The target is a heme-binding protein from Demequina.

Target sequence: MSAAPAEPQPAVDRRTQLELQDAELTLARFDLDDAWWLGSWIVAHSREHSYRVAVDIRRVNQVLFHAALPGATPDNEHWIAQKSATCLRMERASSLVSLQFEAMGLDPLRGWLPEGALAAGGSVPIKVTGAGTVAAVTVSGLSSDDDHDVAVAALEALREHQG

Starting binder: MSDDDFTDEEIKEAKMIAMQVLFDLFSEGGAEAINSLSLEDLRVFYRYHLRVAARLLAEGLSREAVKARIRVLMAEHLVNPRAFLESVARQ

Predicted starting complex, target first:
């Protein structure tokens, strides 16, 4: 059974789904070999589907992986920087941050998020049991939901690979 | 000690701690209590806890210790947030 109820999920909104996902998606470890594996998975997956995206994995002060695929643009770089800043600061998916602001009726641009952060989907925290959020994986170039879902699929694949 | 004695870094970190805790509690069953507040009251509620966080940071507590204390405090105040805000206003 999928992690969420049936496909037409009018009784389970997207925010609730993302909250559960955020709570459950944790890795046993995340070293630089894992970062290479994760980024490589997203690149391979994106090329298979002809996605025109940029992919980024970073810690607060260190880029661990970055690739711009054919069709990616400099605007994708701006979105990556802003989405990952939100993810790392809030220690949760940038999609979830966006939905939480919406659910509270708050405008992130009215004094809640700092300049240079964006509450838009596509950055997902890389969480390690016992260590919390250690990095962010970010996709830019699809819809906000699709960017998020690719990142999550990649993390789920990495977790399965780690055993 | 005056709130204007906090460093820029203490204020920046306190803002993020208070916001993280507020958003965590919203997800953990606090949505009704939080949404019962007007935007202005929510900002007052947030700034109160931000100032407590900044004070604890200035006292030398780790980010993790400050966050844990703010979680307990904010959750207590969310039991009846209007009564809490009224008590703060009388002071």
């Amino acid at each position: 059974m999928s992690a969420a109820p049936a496909e037409p999920q009018p009784a389970v909104d997207r925010r609730t789904q993302l909250e559960l996902q955020d709570a459950e998606l944790t890795l046993a470890r995340f070293d630089l070999d894992d970062a290479w594996w994760l980024g490589s998975w997203i690149v391979a997956h994106s090329r298979e589907h002809s996605y025109r995206v940029a992919v980024d994995i970073r810690r607060v002060n260190q880029v661990l992986f970055h690739a711009a695929l054919p069709g990616a643009t400099p605007d994708n770089e701006h979105w990556i920087a802003q989405k990952s800043a939100t993810c790392l600061r809030m220690e949760r998916a940038s999609s979830l941050v966006s939905l939480q602001f919406e659910a509270m009726g708050l405008d992130p641009l009215r004094g809640w998020l700092p300049e240079g952060a964006l509450a838009a989907g596509g950055s997902v925290p890389i969480k390690v049991t016992g260590a919390g959020t250690v990095a962010a994986v970010t996709v830019s170039g699809l819809s906000s939901d699709d960017d998020h879902d690719v990142a999550v699929a990649a993390l789920e694949a990495l977790r399965e690979h780690q055993g | 000690m005056s709130d204007d004695d906090f460093t820029d870094e203490e204020i920046k970190e306190a803002k993020m701690i208070a916001m993280q805790v507020l958003f965590d509690l919203f997800s953990e069953g606090g949505a009704e209590a939080i949404n019962s507040l007007s935007l202005e009251d929510l900002r007052v509620f947030y700034r109160y806890h931000l100032r407590v966080a900044a004070r604890l940071l200035a006292e030398g507590l780790s980010r993790e210790a400050v966050k844990a204390r703010i979680r307990v405090l904010m959750a207590e105040h969310l039991v009846n947030p209007r009564a809490f805000l009224e008590s703060v206003a009388r002071q």

All structures and binding outcomes described here are computed rather than measured.

Modeling suggests that, upon D24F, the binder loses much of its affinity. Asp24, in the binder's first helix, forms a salt bridge with the target's Arg92, whereas phenylalanine finds no stable partner. This loop arginine seems to favor an opposite charge over a ring. The starting design remains the template, the best design so far.

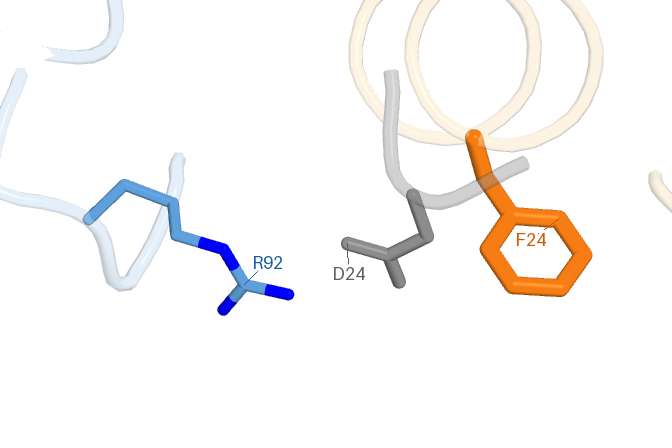
D24F beside the target's Arg92, with the old side chain gray, the new one orange and target residues blue. The close-ups each come from a single predicted structure, whose polar contacts are dashed; the text follows the consensus of the predictions, so the two can differ.

When you put F26Y into the binder, predicted affinity rises. The first-helix ring still rests on the target's Ala103 and Met104, and its new hydroxyl can hydrogen-bond to the Ala103 backbone. Adding a polar contact without giving up packing plausibly explains the gain. This candidate becomes the template.

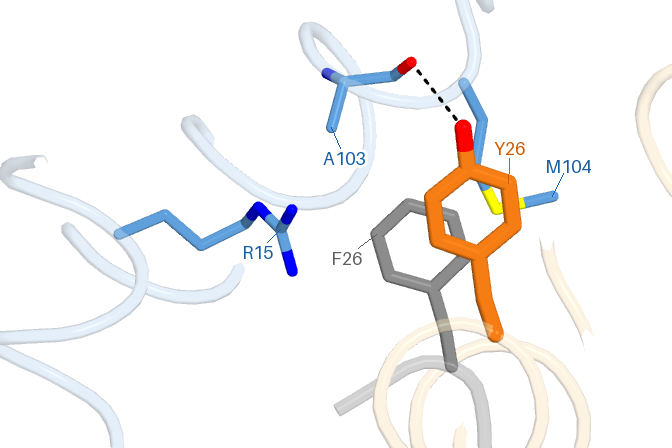
F26Y with the target's Arg15, Ala103 and Met104.

The K12H+M19Q candidate probably binds far less strongly. In the template's first helix, Lys12 touches the target's Pro114 and Met19 packs against its Met90, Phe101 and Trp112. The candidate cannot be placed reliably on the target. A polar amide may suit that hydrophobic patch poorly, but the two replacements cannot be separated.

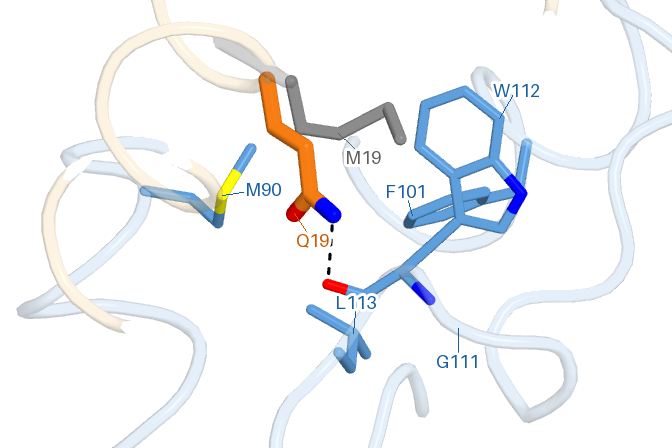
M19Q with the target's Met90, Phe101 and Gly111 to Leu113.

Modeling suggests that K12E costs the binder much of its affinity. Glutamate turns a like-charge approach to the target's Arg89 into a salt bridge, which looks attractive. However, the packing on Pro114 goes, as does a hydrogen bond from the binder's Arg63 to the Arg89 backbone. Those losses may outweigh the new pair.

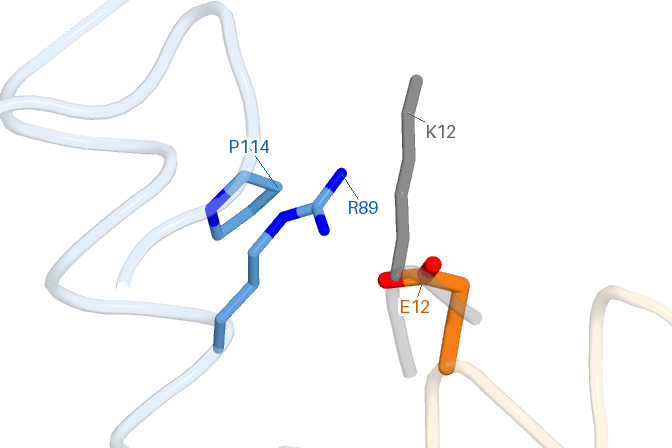
K12E with the target's Arg89 and Pro114.

Put E9R+Q20R into the first helix, and predicted affinity falls sharply. The binder's Arg20 keeps the glutamine's contacts with the target's Arg89 backbone and Met90, and adds a salt bridge to Glu91. Position 9, though, gives up its salt bridge with Arg89. Extra positive charge near that arginine may be costly, though neither replacement is tested alone.

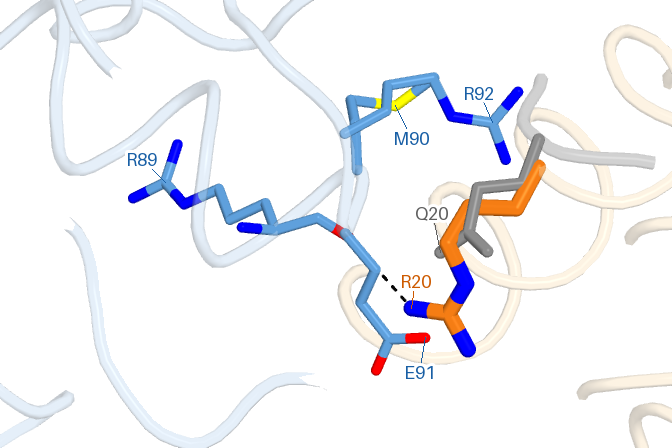
Q20R with the target's Arg89 to Arg92.

The R43L candidate probably binds much more weakly. Arg43, in the binder's third helix, both lies against the target's Trp112 and hydrogen-bonds to the Arg110 backbone. Leucine keeps only the packing, which suggests that this loop rewards a long side chain with a donor at its tip.

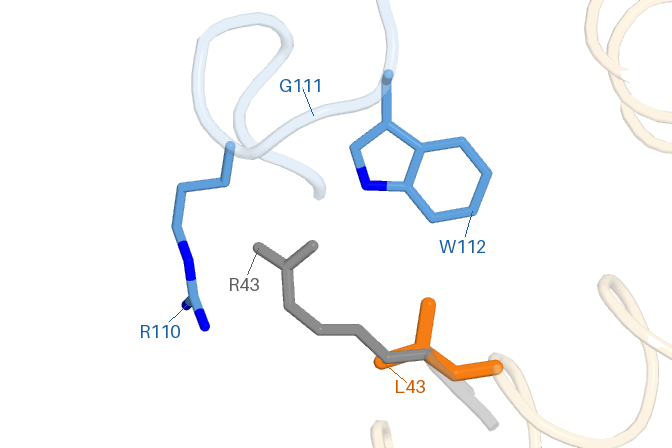
R43L with the target's Arg110, Gly111 and Trp112.

Upon F23Y+S27G+L39F, the modeled binder loses a great deal of affinity. In the template, Phe23 sits among the target's Met90, Gln100, Phe101 and Met104, Ser27 hydrogen-bonds to its Arg15 and Glu19, and Leu39 touches its Trp112. No dependable complex emerges for the candidate, so the cause remains open.

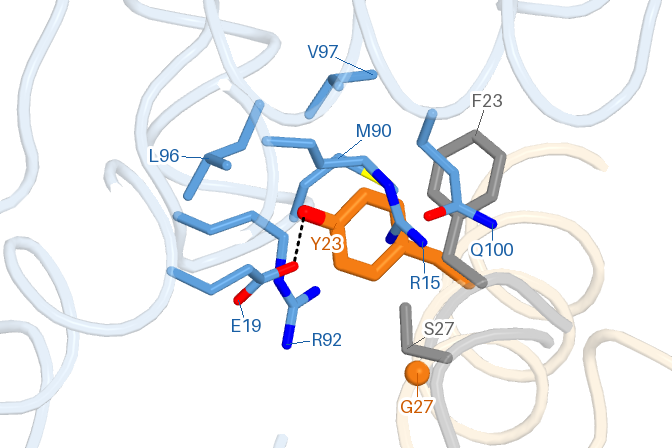
F23Y+S27G with target residues including Arg15, Glu19, Met90 and Gln100.

With E64L in the binder, predicted affinity falls. Glu64, in the fourth helix, lies near the target's like-charged Glu91, so removing it might seem helpful. Leucine makes no lasting contact, however, and the neighboring binder Arg63 loses its bond to the target's Arg89 backbone, a possible reason for the decline.

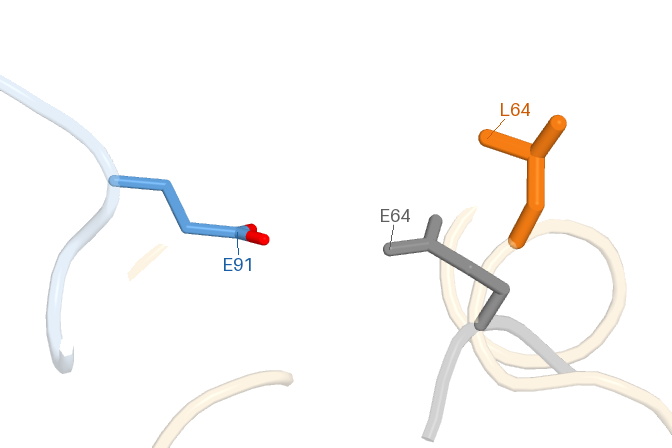
E64L beside the target's Glu91.

The L22Y+Y46R+E64K candidate probably binds far less strongly. It alters the binder's Leu22, which rests on the target's Met104, Tyr46, which packs against Trp112 and bonds to its backbone, and Glu64 near the target's Glu91. Its placement is too uncertain to reveal new contacts or single out a replacement. The template still carries only F26Y.

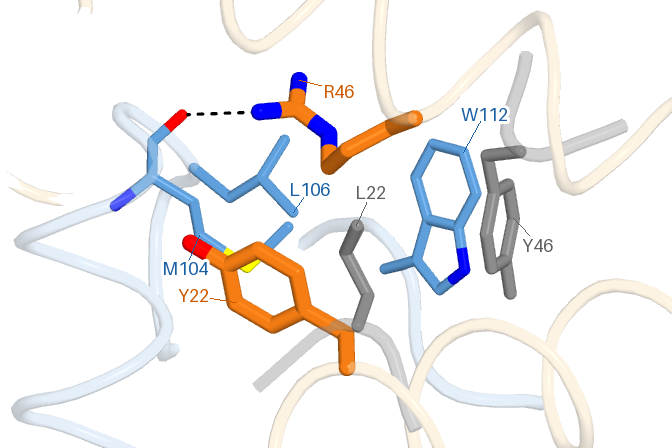
L22Y+Y46R with the target's Met104, Leu106 and Trp112.

Modeling suggests that, upon M16F+F23M+L39P, the binder gains affinity. Phe16, in the first helix, keeps the methionine's contacts with the target's Arg89, Met90 and Pro114 and also reaches Leu113 and Ala117. The binder's Met23 retains only the target's Gln100 and Phe101, while Pro39 hardly grazes Trp112. The ring's broader coverage is a plausible cause, but is not isolated. All three replacements enter the template.

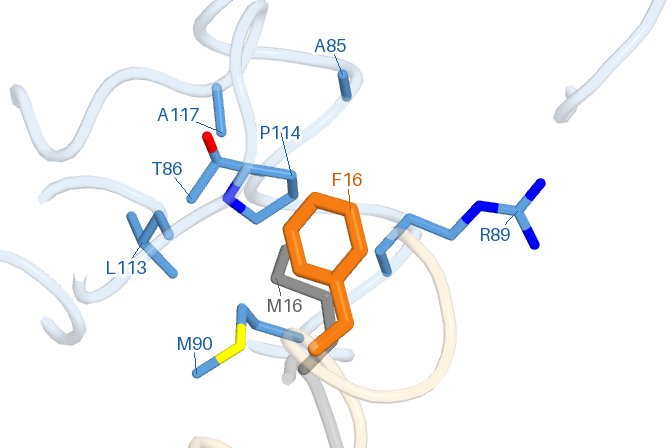
M16F with target residues including Arg89, Met90, Leu113, Pro114 and Ala117.

When you put L22E+S27D+L42G into the binder, predicted affinity drops steeply. Asp27 trades the serine's bond to the target's Glu19 for a salt bridge with Arg92 and a hydrogen bond to Gln100. Meanwhile, Glu22 sets a charge against the target's Met104, and Gly42, in the third helix, gives up the leucine's packing on Leu106 and Trp112. The binder's Arg43 and Lys67 also lose polar contacts. Poorer hydrophobic coverage may be responsible.

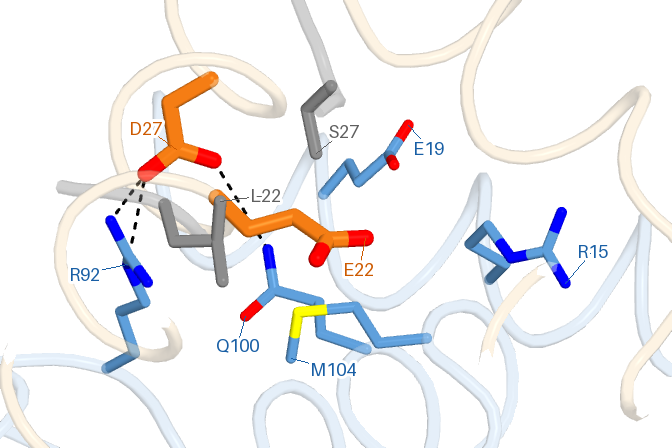
L22E+S27D with the target's Arg15, Glu19, Arg92, Gln100 and Met104.

The Q20H+P39G candidate probably binds about as strongly as the template. Histidine keeps the packing on the target's Met90 and exchanges the glutamine's hydrogen bonds to Glu91 and the Met90 backbone for one to Arg92, apparently an even trade. The binder's position 39 has little contact to lose. Neither replacement is kept.

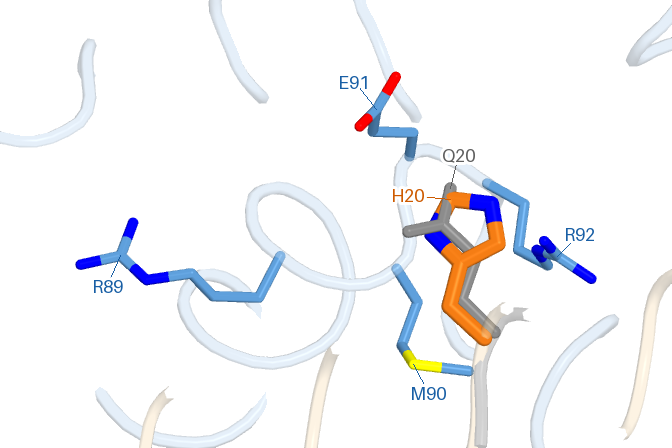
Q20H with the target's Arg89 to Arg92.

Modeling suggests that A14G+S27D gains the binder affinity. Neither alanine nor glycine at position 14 holds a target contact. Asp27 replaces the serine's bond to the target's Glu19 with a salt bridge to Arg15 and a hydrogen bond to Gln100, despite the like charge of Glu19. These contacts may explain the gain and hint that the earlier S27D candidate suffers from its other replacements, although Gly14 could contribute indirectly. Both replacements join the template.

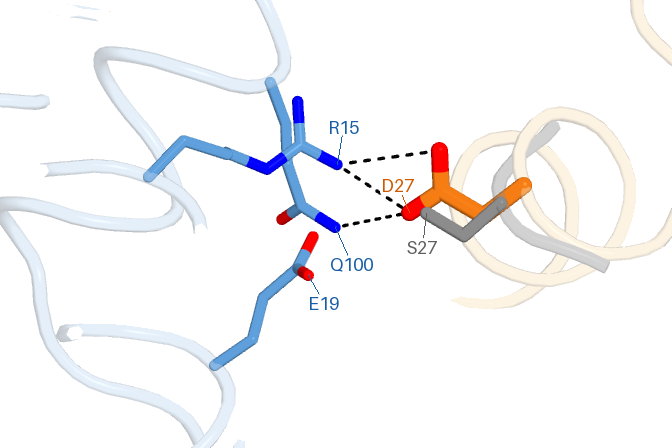
S27D with the target's Arg15, Glu19 and Gln100.

Put M23S+L42M+K67Y into the binder, and predicted affinity falls a long way. Ser23 only brushes the target surface around Gln100 and Phe101 that methionine covers. Met42 keeps the target's Trp112 but loses Leu106, and Tyr67, in the fourth helix, forfeits the lysine's salt bridge to Glu91. Any of these losses could matter.

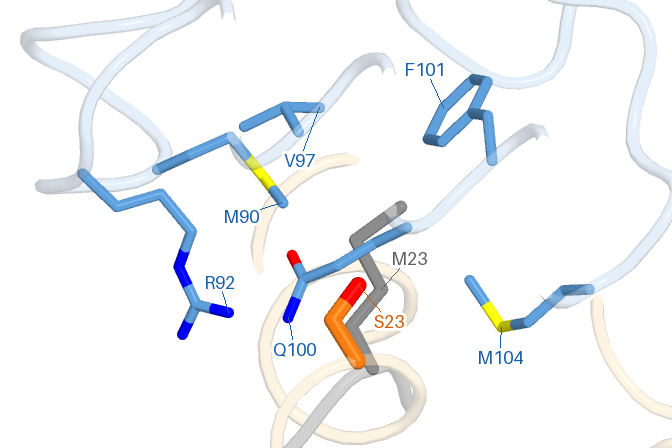
M23S with the target's Met90, Arg92, Val97, Gln100, Phe101 and Met104.

The Q20W+D24W+R63Q candidate probably binds much less strongly. Trp20 loses the glutamine's hydrogen bonds to the target's Met90 and Glu91, Trp24 loses the salt bridge to Arg92, and Gln63 lacks the arginine's bonds to Arg89 and Glu91. Together with D24F, this suggests that large rings are poor substitutes for polar partners along this charged stretch.

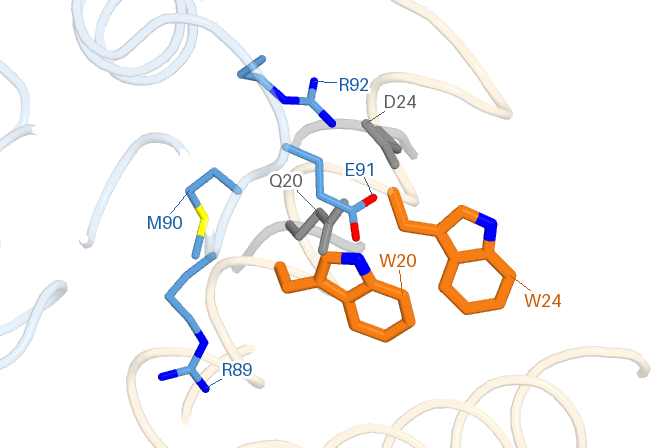
Q20W+D24W with the target's Arg89 to Arg92.

Modeling suggests that, upon E13Q, the binder roughly retains its affinity. This first-helix residue still packs against the target's Arg89, with a hydrogen bond in place of its salt bridge, so the charge seems dispensable here. The binder's Arg63 also loses its salt bridge to the target's Glu91 without evident cost. The template keeps Glu13.

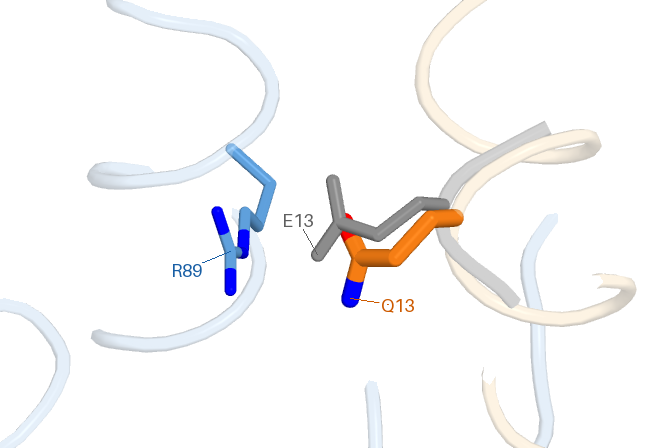
E13Q beside the target's Arg89.

The best design is A14G+M16F+F23M+F26Y+S27D+L39P. It has a confidently modeled interface and is predicted to bind far more strongly than the starting binder.

Final binder: MSDDDFTDEEIKEGKFIAMQVLMDLYDEGGAEAINSLSPEDLRVFYRYHLRVAARLLAEGLSREAVKARIRVLMAEHLVNPRAFLESVARQ

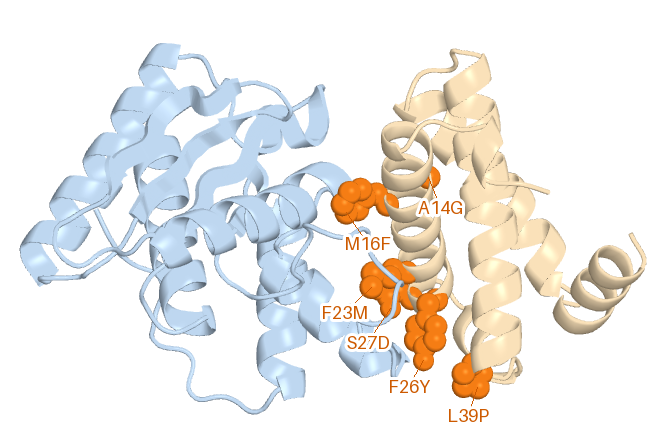
The whole final complex, with the target pale blue, the binder pale orange and side chains that differ from the start as orange spheres.

The predictions favor a first helix that covers the target's hydrophobic surface. That means the binder's Phe16 toward Leu113, Pro114 and Ala117, Met19 against Met90, Phe101 and Trp112, a sizable nonpolar residue at 23 against Phe101, and Leu22 and Tyr26 on Met104. Tyrosine at 26 is the one gain traced to a single replacement, although its bond to the target's Ala103 is absent from the final model. From the third helix, they favor Leu42, Arg43 and Tyr46 around the target's Trp112, with the latter two bonding to the loop's backbone.

Around this core, the predictions favor matched polar partners: the binder's Asp24 for the target's Arg92, Asp27 for Arg15 and Gln100, Glu9 for Arg89, and Arg63 and Lys67 near Glu91. Binder position 13 tolerates glutamate or glutamine, and position 20 appears to accept glutamine or histidine. They disfavor large rings at 24, leucine at 43 and, on the evidence of combined replacements only, small or polar residues at 19, 22, 23 and 42. They also caution against removing like charges on sight, since the replacements tested alone at Lys12 and Glu64 both lower predicted affinity.